# Side-chain replacements in a nanobody against a putative metal-binding domain

The starting design is a nanobody (VHH) modelled with all three CDR loops touching its target, a putative metal-binding domain-containing protein from Oxalobacteraceae. All structures and binding outcomes here are predictions, with no experiment behind them.

Target sequence: MMLRKLSSALAAIFARSAAANPKIACFHCGERVRQKRVVQVVFDGVCRDVCCHGCAAILSTVEQLGQSKQYLAQKQQLD

Starting nanobody: QVQLQESGGGLVQPGGSLRLSCAASGTIISFYSMGWYRQAPGKERELVASISHSGGTKYAESVEGRFTISRDNVKNTLYLQMNSLKPEDTAMYYCRDKFYNSWGQGTQVTVSS

A model of the two together, with the target as the first chain:
Amino acid sequence: MMLRKLSSALAAIFARSAAANPKIACFHCGERVRQKRVVQVVFDGVCRDVCCHGCAAILSTVEQLGQSKQYLAQKQQLD
Amino acid sequence: QVQLQESGGGLVQPGGSLRLSCAASGTIISFYSMGWYRQAPGKERELVASISHSGGTKYAESVEGRFTISRDNVKNTLYLQMNSLKPEDTAMYYCRDKFYNSWGQGTQVTVSS
Repeated sequence: MMLRKLSSALAAIFARSAAANPKIACFHCGERVRQKRVVQVVFDGVCRDVCCHGCAAILSTVEQLGQSKQYLAQKQQLD
Repeated sequence: QVQLQESGGGLVQPGGSLRLSCAASGTIISFYSMGWYRQAPGKERELVASISHSGGTKYAESVEGRFTISRDNVKNTLYLQMNSLKPEDTAMYYCRDKFYNSWGQGTQVTVSS
């Protein structure tokens, strides 16, 4: 009974860990990374998940240059 | 609109070298994956080399060790250094911005004795 409770608790922890840390695609480059490793950046007023600080800096620079609408239009075509 | 202009092609003897350039406007090449492709007469266009926004490179097996892709972010220019050229490298070479799916006009490389 104690071993069965521990096994069920471990299974729930593993399932919760996998469900709580899914892989997501970087908004900029599409590289799939675990959610807990993503970097977040606000781009065009929306919080976007990216794989690294490099991609965050790219999006920030695109926005500073006034090119966020062109960027988003192209992303829409690719999807 | 993205514009890509290739240059640096020409006629060269086997074993020679060329450096191709691709001047870009309407895009910032360091932000996106860029590539060089080539097409010989009667053949399909094939990837030669690519460089990602993070600087990671890939090469076709037929050119690895002989060709080097690079970029100059200040000049917004993509390069292909081609060493130890062989007759089978003869083709029209194209620059591509993979995000905007834009292509240049091409530059001819001819390797012949």

Residues are numbered sequentially along each chain, not by an antibody scheme. In CDR1, F31 rests against the target's helical residues I58, T61 and V62, and its backbone hydrogen-bonds to target loop residue H28. Its neighbour Y32 touches target H28 and Y71. In CDR2, H53 meets target H28, C29, C55 and I58. In CDR3, F99 lies along the target's helical Y71, Q74, K75 and L78, with a backbone hydrogen bond to Q74, which the nanobody's Y100 also touches.

Each step alters the template, meaning the best design so far, and is compared with it.

## Step 1: Y100H

Y100H in CDR3 is predicted to weaken binding greatly. Tyrosine lies against target Q74, whereas with histidine the nanobody cannot be placed reliably. The smaller, more polar ring may cover that glutamine less well. The starting design remains the template.

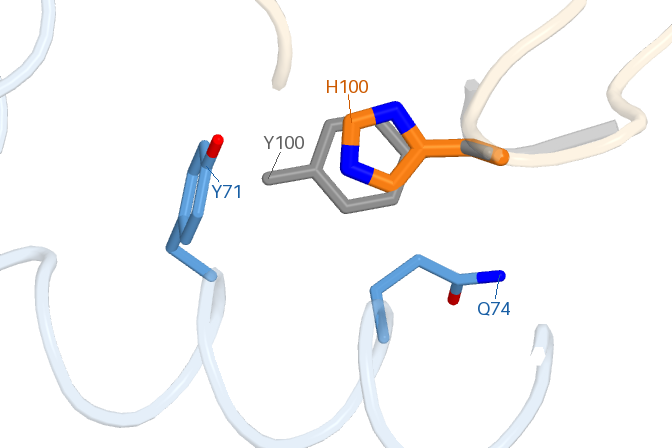
Y100H overlaid on the template's pose near target Y71 and Q74, with the old side chain in gray, the new one in orange and target residues in blue. Dashes in these pictures mark polar contacts in a single prediction; the text counts only contacts that most of the models share.

## Step 2: F31L and Y100T

With F31L in CDR1 and Y100T in CDR3, the design is far less likely to bind, by the model. No dependable arrangement emerges. Leucine offers less surface to target I58, T61 and V62, and threonine has little reach toward Q74. Either could be responsible, and neither is kept.

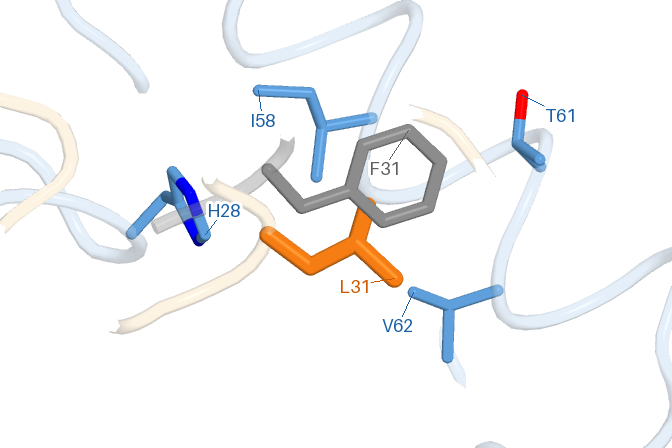
F31L with target H28, I58, T61 and V62.

## Step 3: Y100E

The predicted effect of Y100E is strongly negative. A flexible, charged side chain replaces the ring beside target Q74, and the binding mode becomes uncertain. Glutamate can accept hydrogen bonds from glutamine, but that apparently does not compensate for the tyrosine, which stays.

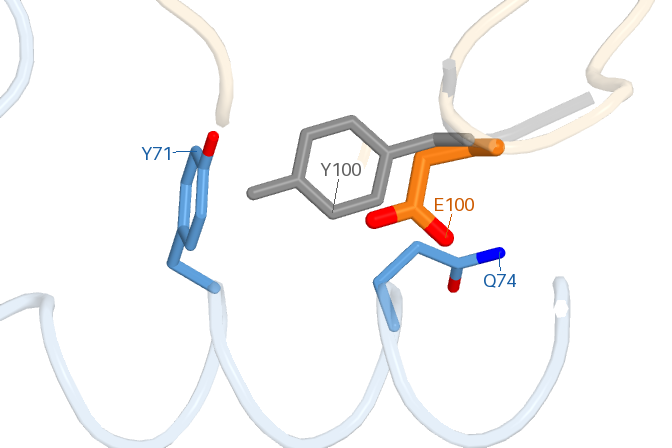
Y100E overlaid on the template's pose, with target Y71 and Q74.

## Step 4: Y32I and F99S

Y32I in CDR1 combined with F99S in CDR3 underperforms badly in silico. The pair removes the ring touching target H28 and Y71 and the ring lying along the Y71–L78 stretch. Serine is probably too small to cover that helical face, though the unresolved complex leaves each replacement's share unknown. Both are dropped.

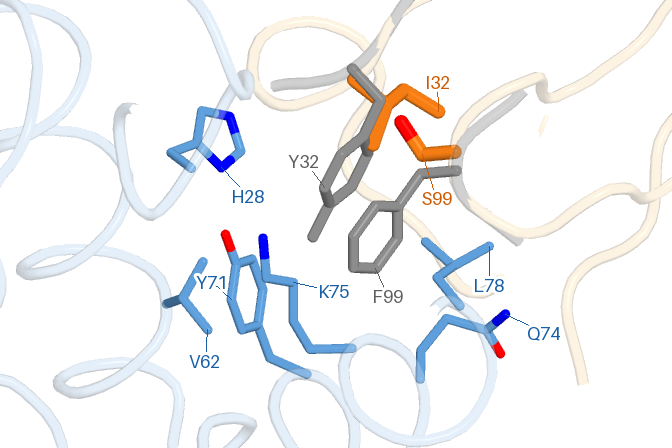
F99S and Y32I overlaid on the template's pose, with target H28, V62, Y71, Q74, K75 and L78.

## Step 5: G56R

G56R in CDR2 is predicted to strengthen binding. Glycine has no lasting contact with the target, while arginine forms a salt bridge with E31 on a target strand. The gain plausibly comes from a long, positive side chain reaching an acidic partner without sacrificing any aromatic residue. This design becomes the template.

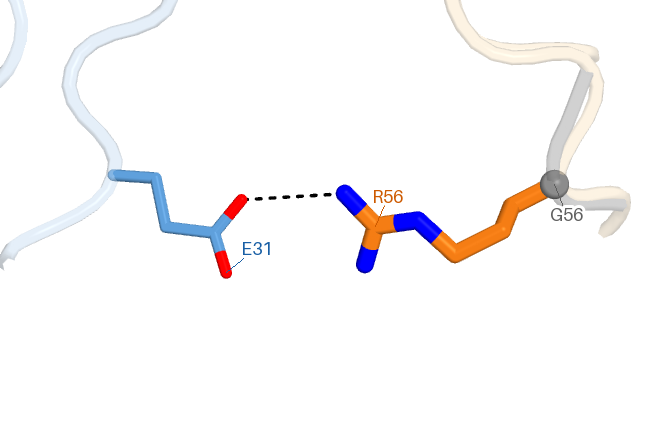
G56R with target E31.

## Step 6: F31A and Y100F

Together, F31A and Y100F have a large negative predicted effect. Alanine removes the ring from the patch formed by target I58, T61 and V62, while phenylalanine removes only the hydroxyl from the residue beside Q74. The nanobody has no trustworthy placement. Although F31A is chemically more drastic, the pair does not show that Y100F is harmless. The template is unchanged.

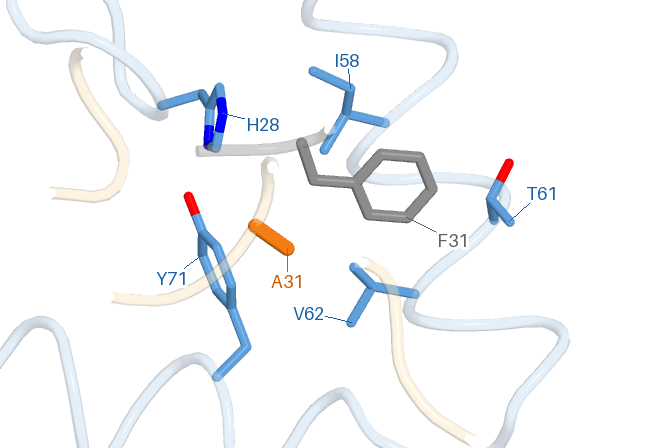
F31A with target H28, I58, T61, V62 and Y71.

## Step 7: F31Y and F99L

The variant carrying F31Y and F99L is much less likely to bind, by the model. Tyrosine adds a polar group to a ring facing largely nonpolar target residues. Leucine shrinks the side chain that touches target Y71, Q74 and K75 in this template. Either might explain why the complex is no longer well defined, and neither goes forward.

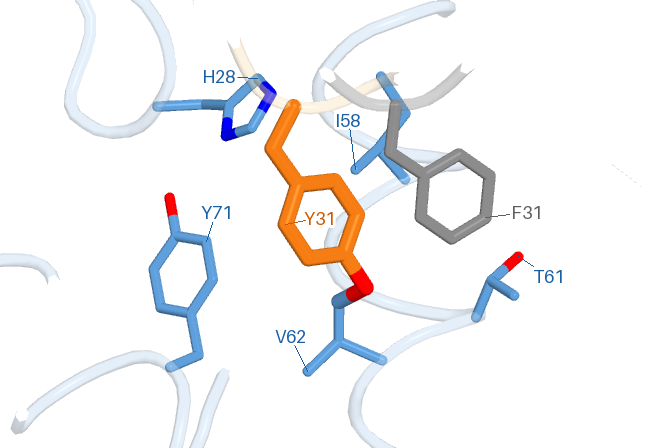
F31Y with target H28, I58, T61, V62 and Y71.

## Step 8: Y32F

Y32F is predicted to weaken binding sharply. The ring that touches target H28 and Y71 is preserved, yet removing its hydroxyl is enough to leave the placement in doubt. No hydrogen bond from Y32 to the target is evident, so the contacts do not explain this sensitivity. Y32 is retained.

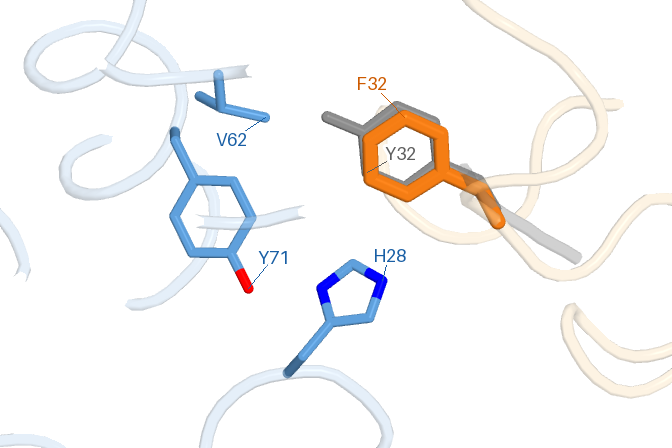
Y32F with target H28, V62 and Y71.

## Step 9: Y100Q

Y100Q underperforms the template by a wide margin in silico. Glutamine could in principle pair with target Q74, but no convincing complex results. Since neutral, acidic and small aromatic replacements all fare poorly, tyrosine's broad ring may matter more than hydrogen-bonding ability alone. The replacement is discarded.

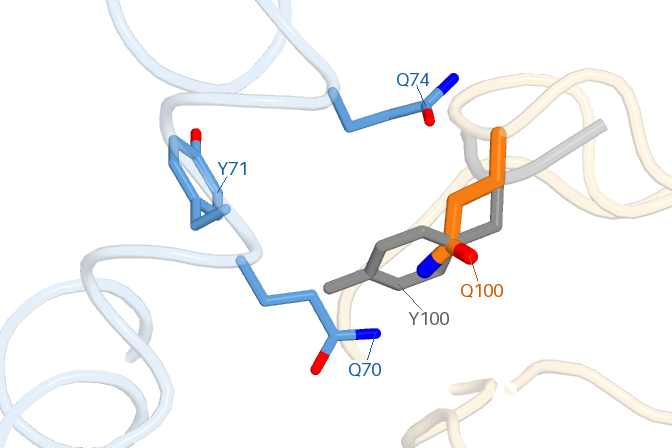
Y100Q with target Q70, Y71 and Q74.

## Step 10: F31N and F99Y

For F31N with F99Y, the predicted effect is heavily negative. Asparagine puts a small amide where a ring covered target I58, T61 and V62, and tyrosine adds a hydroxyl near target Y71, Q74 and K75. Lost nonpolar contact could explain the uncertain docking, but F99Y cannot be judged separately. Both phenylalanines stay.

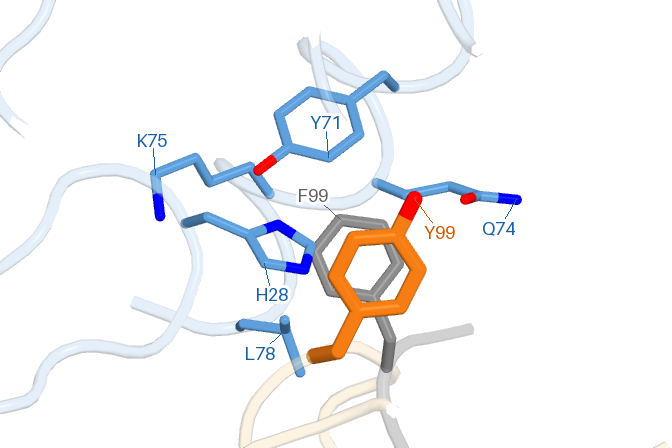
F99Y with target H28, Y71, Q74, K75 and L78.

## Step 11: Y32N and H53L

Y32N in CDR1 and H53L in CDR2 make the nanobody far less likely to bind, by the model. In this template, Y32 touches target H28 and Y71, and H53 touches C29, C55 and I58. The variant has no clear binding mode. Given step 8, losing Y32 could suffice, so little is learned about leucine at 53. Neither is adopted.

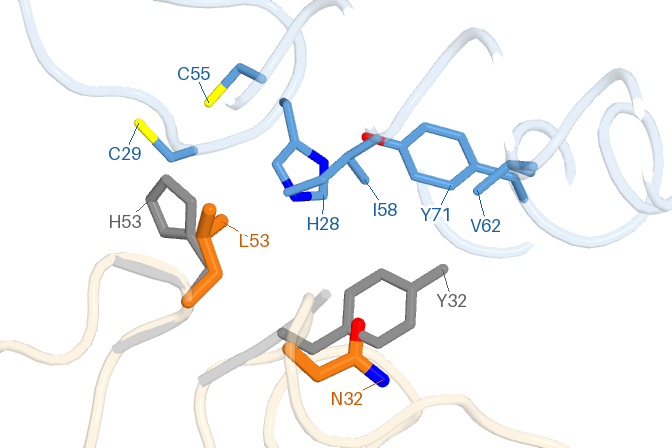
H53L and Y32N overlaid on the template's pose, with target H28, C29, C55, I58, V62 and Y71.

## Step 12: F31W

F31W is predicted to weaken binding severely. Tryptophan is aromatic and can offer the same backbone hydrogen bond to target H28, yet the interface cannot be modelled with assurance. Its larger ring system may fit poorly against target I58, T61 and V62, suggesting that shape matters alongside hydrophobicity. F31 remains.

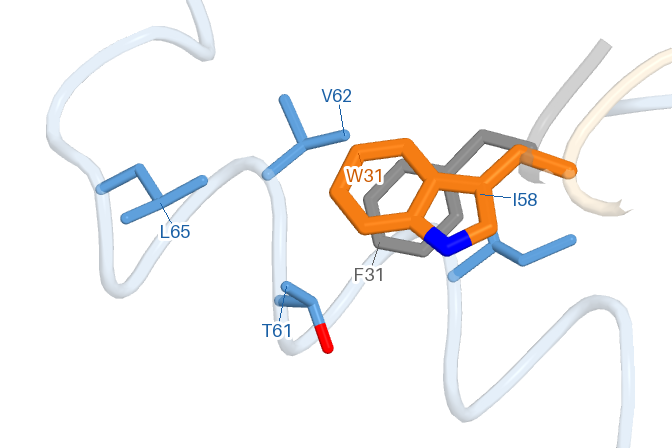
F31W with target I58, T61, V62 and L65.

## Step 13: F31H and Y32R

The adjacent CDR1 replacements F31H and Y32R greatly underperform in silico. Histidine brings a more polar ring to the target's I58, T61 and V62 patch, and arginine brings a charge where tyrosine met H28 and Y71. Either may account for the lack of a settled position on the target. The step 5 template stands.

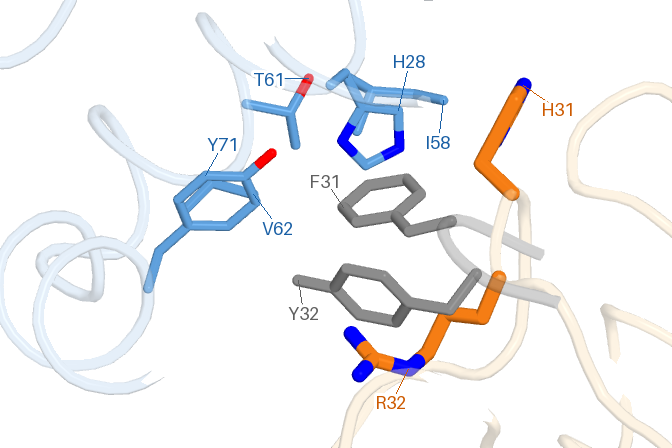
F31H and Y32R overlaid on the template's pose, with target H28, I58, T61, V62 and Y71.

## Step 14: S33T and H53N

S33T in CDR1 with H53N in CDR2 outperforms the template in silico. Neither serine nor threonine at 33 consistently touches the target. Asparagine at 53 keeps the contact with target I58 but gives up C29 and C55, and the nanobody's Y32 loses contact with target Y71. These losses do not explain the gain, and this step alone cannot assign it to either replacement. Both enter the template.

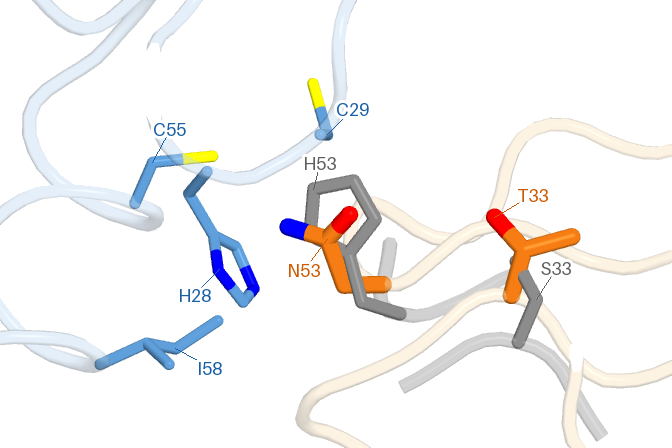
H53N and S33T with target H28, C29, C55 and I58.

## Step 15: N53H

N53H leaves predicted binding essentially unchanged. The restored histidine touches target H28, C29 and C55 as well as I58. The nanobody's Y32 regains target Y71, and its Y100 reaches target Q70, so a wider set of contacts need not mean a better design.

Because this variant keeps T33 and holds its level, the gain in step 14 probably comes from S33T. The branched threonine might steady CDR1, though that is an inference. The template keeps N53.

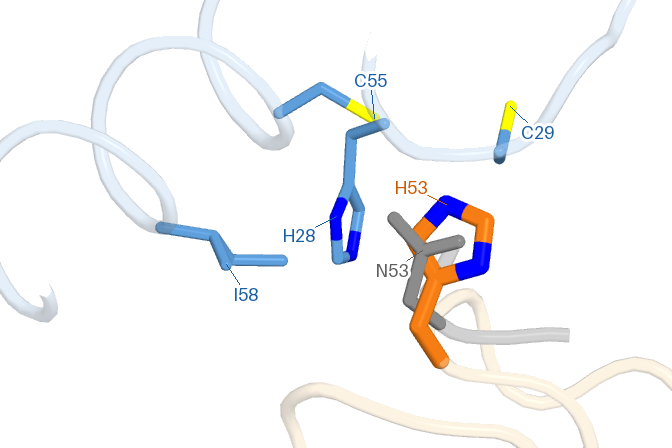
N53H with target H28, C29, C55 and I58.

## Step 16: Y32R and Y100R

Y32R together with Y100R is predicted to weaken binding drastically. Flexible, positive side chains replace the rings against target H28 and Q74, and no reliable fit is found. Both positions are already sensitive to single replacements, so ring loss may matter as much as added charge. Both tyrosines are kept.

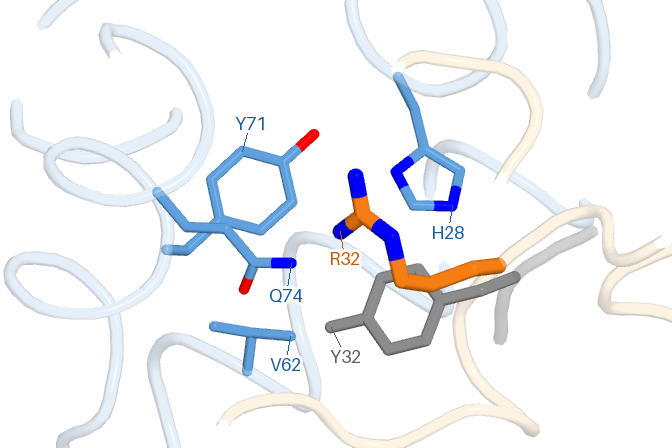
Y32R with target H28, V62, Y71 and Q74.

## Step 17: Y100H

On the current template, Y100H makes the design much less likely to bind, by the model. As in step 1, exchanging the tyrosine beside target Q74 leaves the nanobody's position undetermined. R56, T33 and N53 evidently do not offset the change, and Y100 stays.

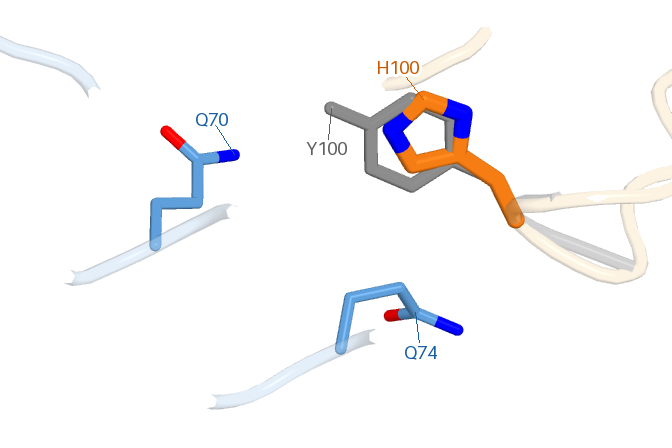
Y100H overlaid on the template's pose, with target Q70 and Q74.

## Step 18: S54H

The predicted effect of S54H in CDR2 is positive. Serine makes no persistent target contact, whereas histidine rests against target loop residue C29, which position 53 stopped touching in step 14. The larger ring plausibly fills space at the interface edge, and the R56 salt bridge persists. H54 is carried forward.

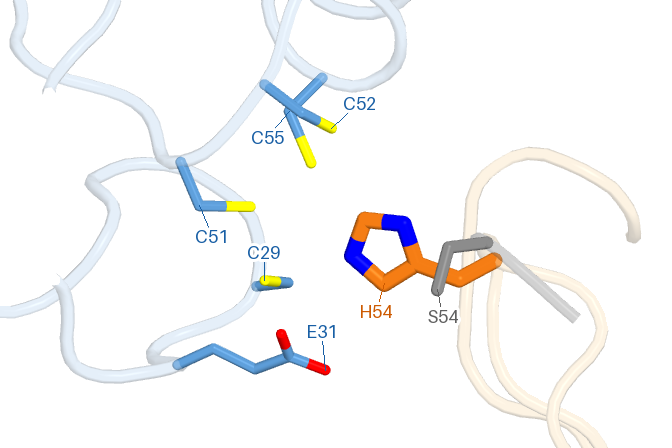
S54H with target C29, E31, C51, C52 and C55.

## The final design and what the target favors

The step 18 design is the best overall. It carries S33T, H53N, S54H and G56R, has a confidently modelled interface, and far outperforms the starting design in silico.

Final nanobody: QVQLQESGGGLVQPGGSLRLSCAASGTIISFYTMGWYRQAPGKERELVASISNHGRTKYAESVEGRFTISRDNVKNTLYLQMNSLKPEDTAMYYCRDKFYNSWGQGTQVTVSS

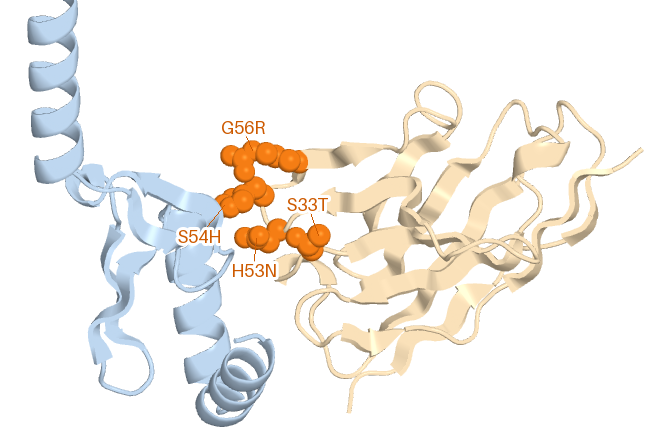
The whole final complex, with the target in pale blue, the nanobody in pale orange and side chains that differ from the start as orange spheres.

The predictions favor keeping the aromatic core in CDR1 and CDR3. That means phenylalanine at 31 against target I58, T61 and V62, tyrosine at 32 against H28, phenylalanine at 99 along Y71, Q74, K75 and L78, and tyrosine at 100 against Q74. Backbone hydrogen bonds from F31 to target H28 and from F99 to target Q74 complete this core. Single replacements support the choices at 31, 32 and 100, while the case for F99 is less direct because it changes only in pairs.

Predicted gains come from positions that initially make no steady contact. Arginine at 56 pairs with target E31, histidine at 54 meets target C29, and threonine at 33 probably helps indirectly. Position 53, beside target I58, accepts asparagine or histidine about equally.

The changes to avoid, by these predictions, are smaller polar or charged residues at 100 and even conservative swaps such as F31W or Y32F. The favored route is to leave those rings intact and extend the interface from CDR2.